Substitutions in a minibinder directed against a Pseudonocardia oroxyli protein

The target was a glyoxalase/bleomycin resistance protein/dioxygenase superfamily protein from Pseudonocardia oroxyli.

Target sequence: MFREIRQMAYMCTSETFDATLRYWQEAAGAGPFWTIEARPENQIYRGKPTAGAIEAAIGYVGNQQVEIIRPLNDAPSPWTDALQSASDVPPAGLFHHFLLETDDFDRAVADLLAAGARDGLTAEVVGGRRVAYVDAQATFGCWVEVMQWQPFSPVVASLMRDRSRDWDGTNPRRSYLEVIEEAQARTS

Starting binder sequence: MLNKKIKKVLDESVKKGATPEELKEKLIKLIEELSDEEKKMYSDSELKYNILMTIAMLKEAKKKQ

Nothing was measured experimentally; all structures and effects on binding were computed.

1. L52F was predicted to bind far worse. Leu52, in the binder's fourth helix, had rested against Ile180 and Glu181 of a target helix and hydrogen-bonded through its backbone to target Gln184. The variant could not be placed reliably, perhaps because a rigid aromatic ring was too bulky between the helices.

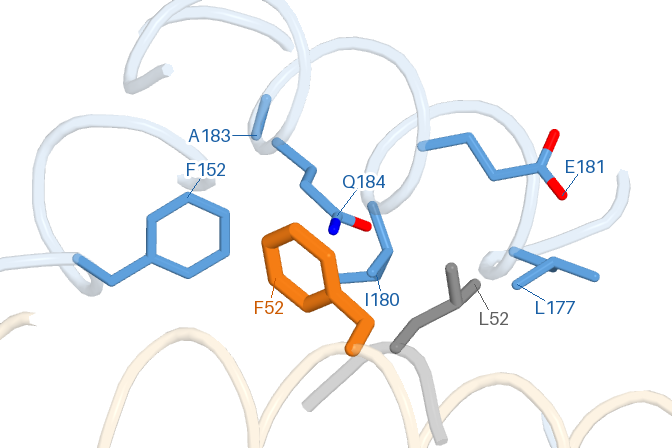
L52F beside target Ile180, Glu181 and Gln184, with the old side chain gray, the new one orange and target residues blue. The close-ups each come from a single predicted structure, whose polar contacts are dashed; the text follows the consensus of the predictions, so the two can differ.

2. A56V gave a predicted gain. Ala56, one turn along the same helix, had touched target Phe152, whereas valine reached both Phe152 and Gln184. The added methyl groups probably filled spare room, outweighing the loss of a hydrogen bond from binder Lys59 to the target Gln184 backbone. This variant became the parent sequence.

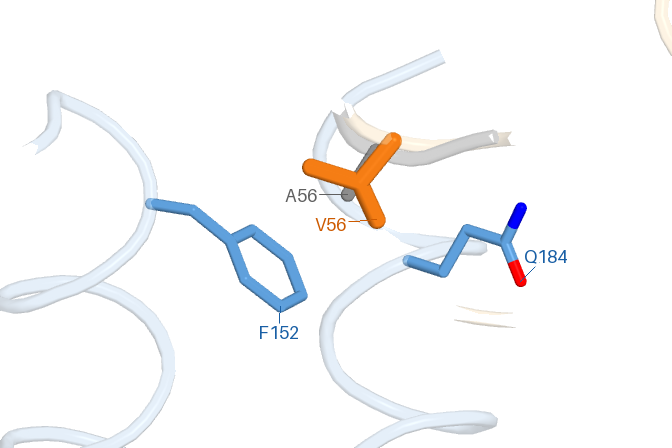
A56V with target Phe152 and Gln184.

3. K63R left predicted binding essentially unchanged. Lys63, near the binder's C-terminus, had hydrogen-bonded to the backbone of target Thr187. Arginine made no persistent contact, although binder Lys59 engaged target Gln184 and Ser188, possibly in compensation. Lysine was retained.

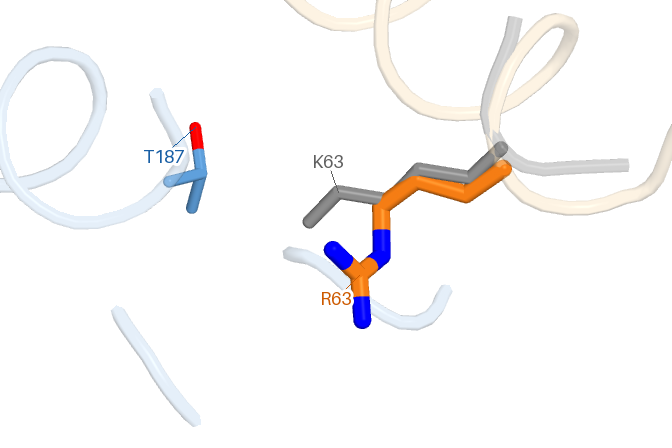
K63R with target Thr187.

4. L2Q underperformed severely in silico, yielding no dependable binding mode. Leu2, in the binder's first helix, had contacted target Glu41 through a backbone hydrogen bond. Glutamine could have made the same bond, so the contacts did not explain the loss; the nonpolar side chain may have supported the binder's own fold.

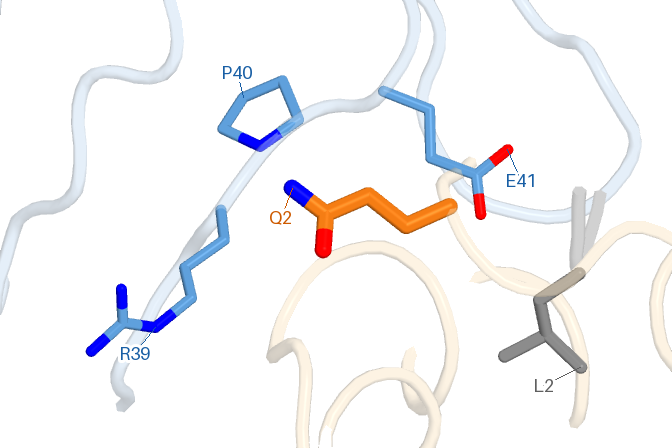
L2Q laid onto the parent's pose, near target Arg39, Pro40 and Glu41.

5. K59Q was expected to hurt binding. Lys59, late in the binder's fourth helix, had only grazed target Gln184 and Ser188, while glutamine settled against Gln184 and Thr187. Despite this and added contacts elsewhere, the salt bridge between binder Glu60 and target Arg129 disappeared. That loss, or removal of a positive charge near the target's acidic helix, may have been responsible.

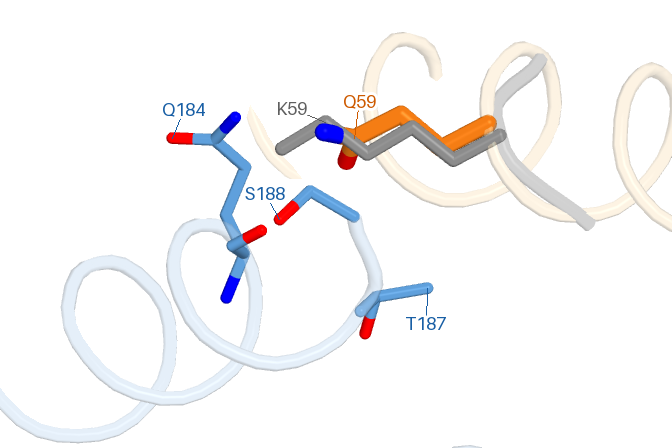
K59Q with target Gln184, Thr187 and Ser188.

6. K48R+L52I outperformed the parent sequence in silico. Binder Arg48 lay against target Leu177, as lysine had. At binder position 52, isoleucine kept target Ile180 and Glu181 but exchanged Leu177 for Gln184, and binder Lys59 gained hydrogen bonds to target Gln184 and Thr187. The helices may have fitted together better, but neither substitution could be credited alone. Both were carried forward.

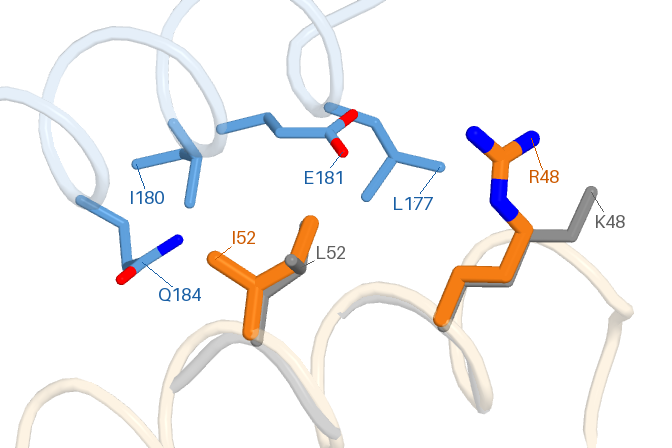
K48R+L52I with target Leu177, Ile180, Glu181 and Gln184.

7. N3H brought a predicted loss. Asn3, in the binder's first helix, had hydrogen-bonded to target Glu41 through both backbone and side chain, and also to the target Val125 backbone. Histidine added packing against target Val125 and Val126 but gave up the side-chain bond to Glu41, suggesting that the small amide's geometry mattered more than extra surface.

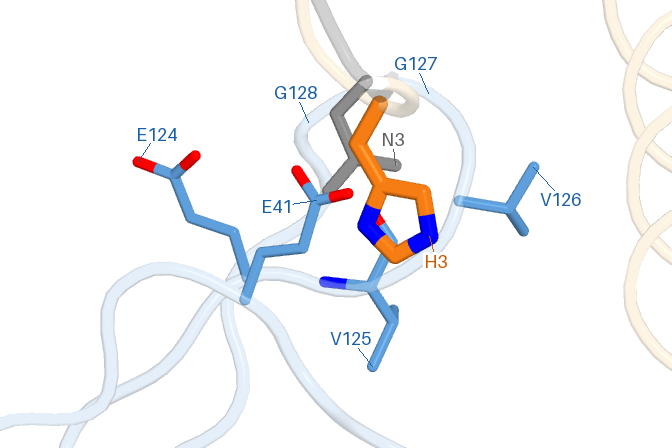
N3H with target Glu41, Val125 and Val126.

8. N3D was predicted to bind worse than the parent sequence. Aspartate resembles asparagine in shape, but its side chain cannot donate hydrogen bonds, and it placed a negative charge near target Glu41 and Glu124. The bonds made by binder Asn3 vanished, as did the one from binder Leu2 to target Glu41, consistent with repulsion by this acidic patch.

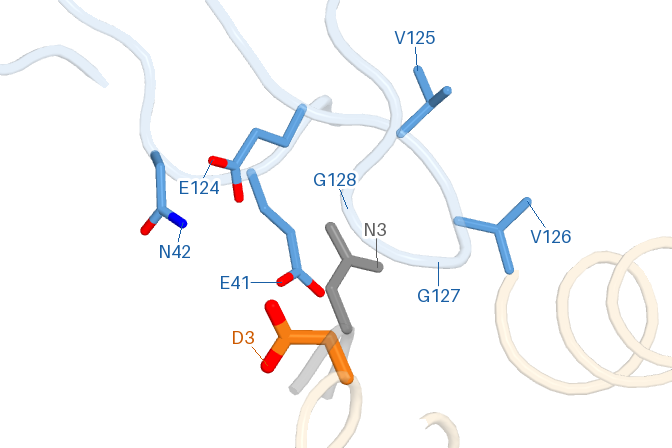
N3D with target Glu41, Glu124 and Val125.

9. S45Y was expected to help binding. Ser45, at the start of the binder's fourth helix, had scarcely reached target Glu37 and Leu177. Tyrosine lay against both and against Ile36, apparently filling the space between a target strand and helix. Binder Met41 also gained a backbone hydrogen bond to target Arg39, and binder Glu46 no longer sat close to the like charge of target Glu37. Tyr45 entered the parent sequence.

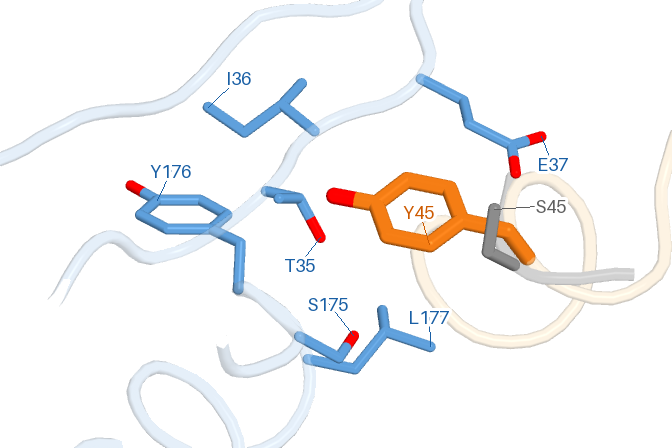
S45Y with target Ile36, Glu37 and Leu177.

10. I55Q+K59E produced a large predicted loss, and no reliable complex emerged. Binder Ile55 had leaned on target Gln184, while binder Lys59 had hydrogen-bonded to target Gln184 and Thr187 and touched Ser188. Removing a nonpolar side chain or reversing a charge near the target's C-terminus could each have been disruptive, but their effects could not be separated.

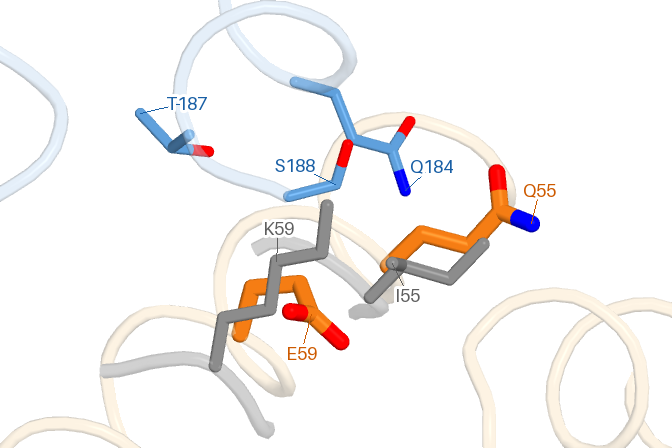
I55Q+K59E with target Gln184, Thr187 and Ser188.

11. M53L was predicted to weaken binding sharply. Met53, midway along the binder's fourth helix, had spanned the hydrophobic cluster of target Val126, Phe152 and Ile180. Leucine no longer touched Ile180, and binder Met57 lost contact with target Val126 and Arg129. The site seemed to need methionine's long, flexible, unbranched chain, beyond hydrophobicity alone.

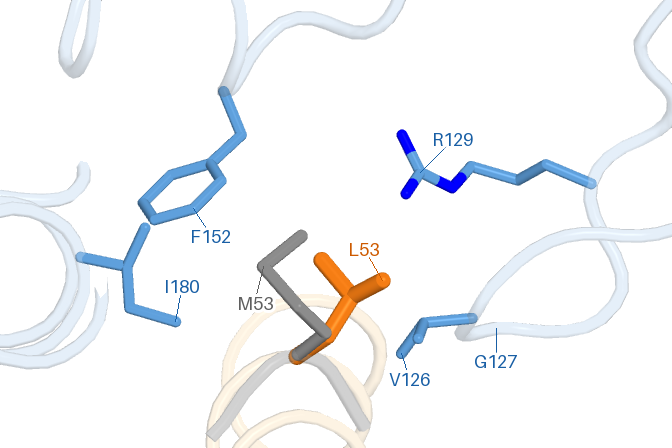
M53L with target Val126, Phe152 and Ile180.

12. Y45E underperformed in silico. Of the target residues covered by binder Tyr45, glutamate kept Leu177 but lost Ile36 and Glu37. Hydrogen bonds from binder Met41 and Ser43 to target Arg39 and Glu37, respectively, also disappeared. Like serine, glutamate probably offered too little nonpolar surface, and its charge may have been unwelcome near target Glu37.

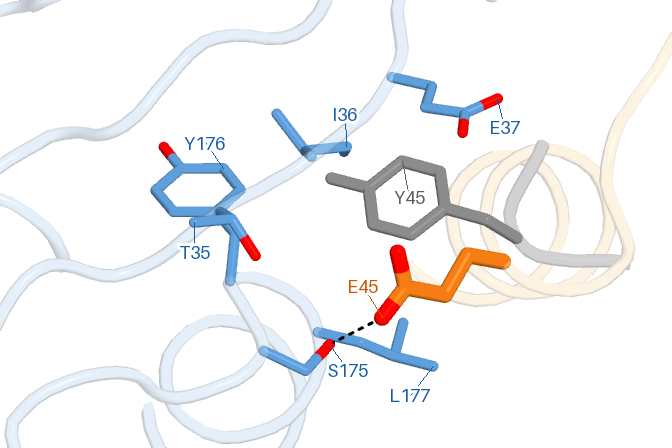
Y45E with target Ile36, Glu37 and Leu177.

13. I55L was expected to hurt binding. Binder Ile55 had packed against target Gln184, which leucine only brushed. Binder Ile52 also lost contact with that glutamine, and binder Lys59 lost its hydrogen bond to the glutamine's side chain. Because the two isomers are similarly hydrophobic, the position of the branch probably mattered.

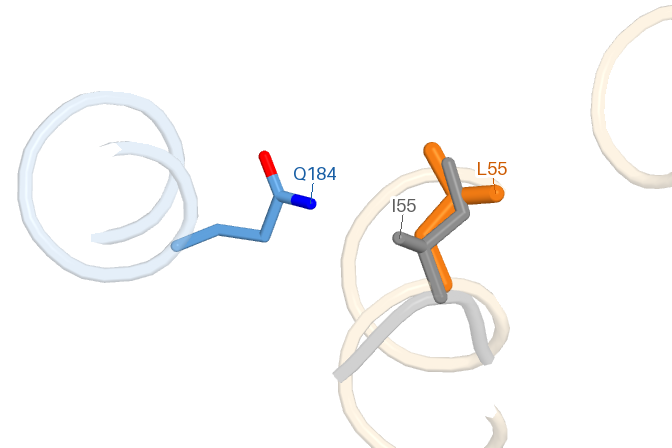
I55L with target Gln184.

14. With E46K came a large predicted loss. Glu46, early in the binder's fourth helix, had lain against target Arg39 and formed a salt bridge with it. The variant had no trustworthy pose, plausibly because lysine turned that attraction into repulsion.

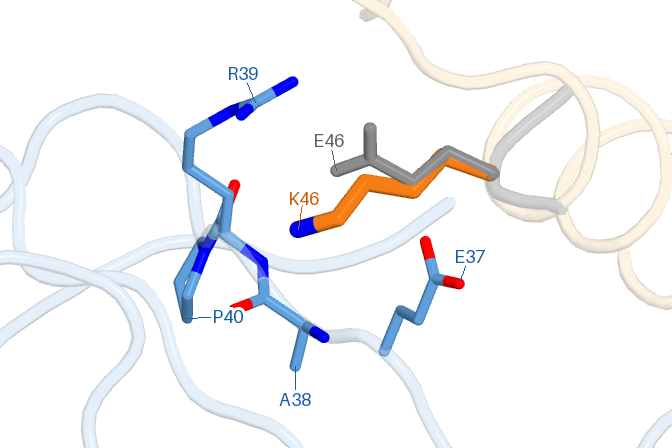
E46K laid onto the parent's pose, near target Glu37 and Arg39.

15. V56I was predicted to bind worse. Isoleucine kept binder Val56's contacts with target Phe152 and Gln184 and added Ala183, and binder Arg48 paired with target Glu181. However, binder Lys59 lost its hydrogen bond to the target Gln184 side chain, and binder Glu60 lost its salt bridge with target Arg129. Alanine had apparently underfilled this space, and isoleucine overfilled it.

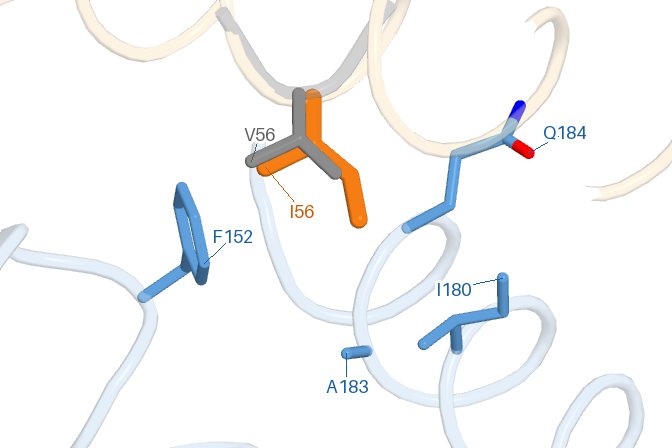
V56I with target Phe152, Ala183 and Gln184.

16. R48H fell far below the parent sequence in silico and could not be positioned with confidence. Binder Arg48, like the original lysine, had rested on target Leu177. Shorter and mostly uncharged, histidine may have lacked both the reach to cover that leucine and the charge to complement nearby target Glu181.

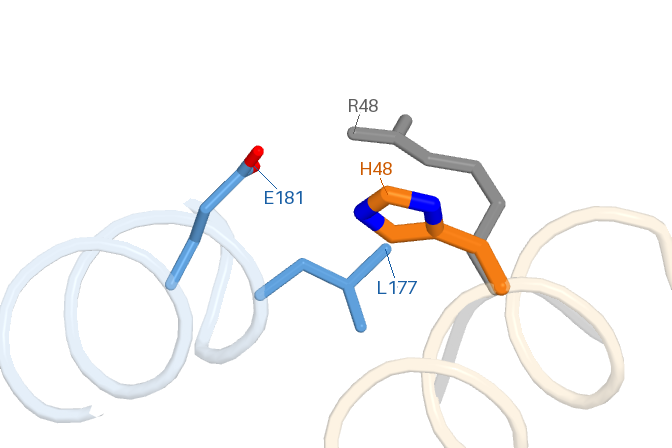
R48H laid onto the parent's pose, near target Leu177 and Glu181.

The best design overall was variant 9, which carried S45Y+K48R+L52I+A56V. Its interface was modelled with confidence, and it was predicted to bind far better than the starting design.

Final binder sequence: MLNKKIKKVLDESVKKGATPEELKEKLIKLIEELSDEEKKMYSDYELRYNIIMTIVMLKEAKKKQ

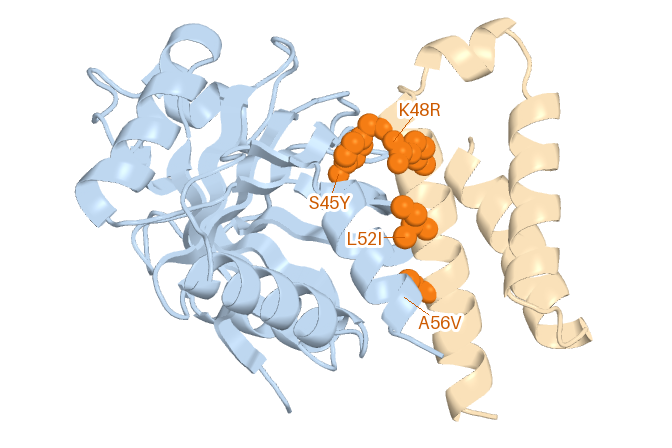
The final complex, with the target pale blue, the binder pale orange and side chains that differ from the start as orange spheres.

The predictions favored a closely fitted nonpolar face on the binder's fourth helix. This meant a long, flexible Met53 across target Val126, Phe152 and Ile180, a medium-sized Val56 against target Phe152, and aliphatic Ile52 and Ile55 along the target helix bearing Gln184. An aromatic Tyr45 covered target Ile36, Glu37 and Leu177. Binder Tyr49, Asn50 and Met57 also lined the interface but were never varied.

Around this face, the predictions favored complementary polar groups on the binder: acidic Glu46 opposite target Arg39, a neutral amide at position 3 beside target Glu41, a long basic side chain at 48 over target Leu177, and Lys59 near target Gln184 and Thr187. Variants predicted to bind worse often lost the bond from binder Lys59 to target Gln184 or the salt bridge from binder Glu60 to target Arg129. The predictions argued against excess bulk at binder positions 52 and 56, leucine at 53 or 55, acids at 3 or 45, histidine at 3 or 48, lysine at 46, and glutamine at 2 or 59.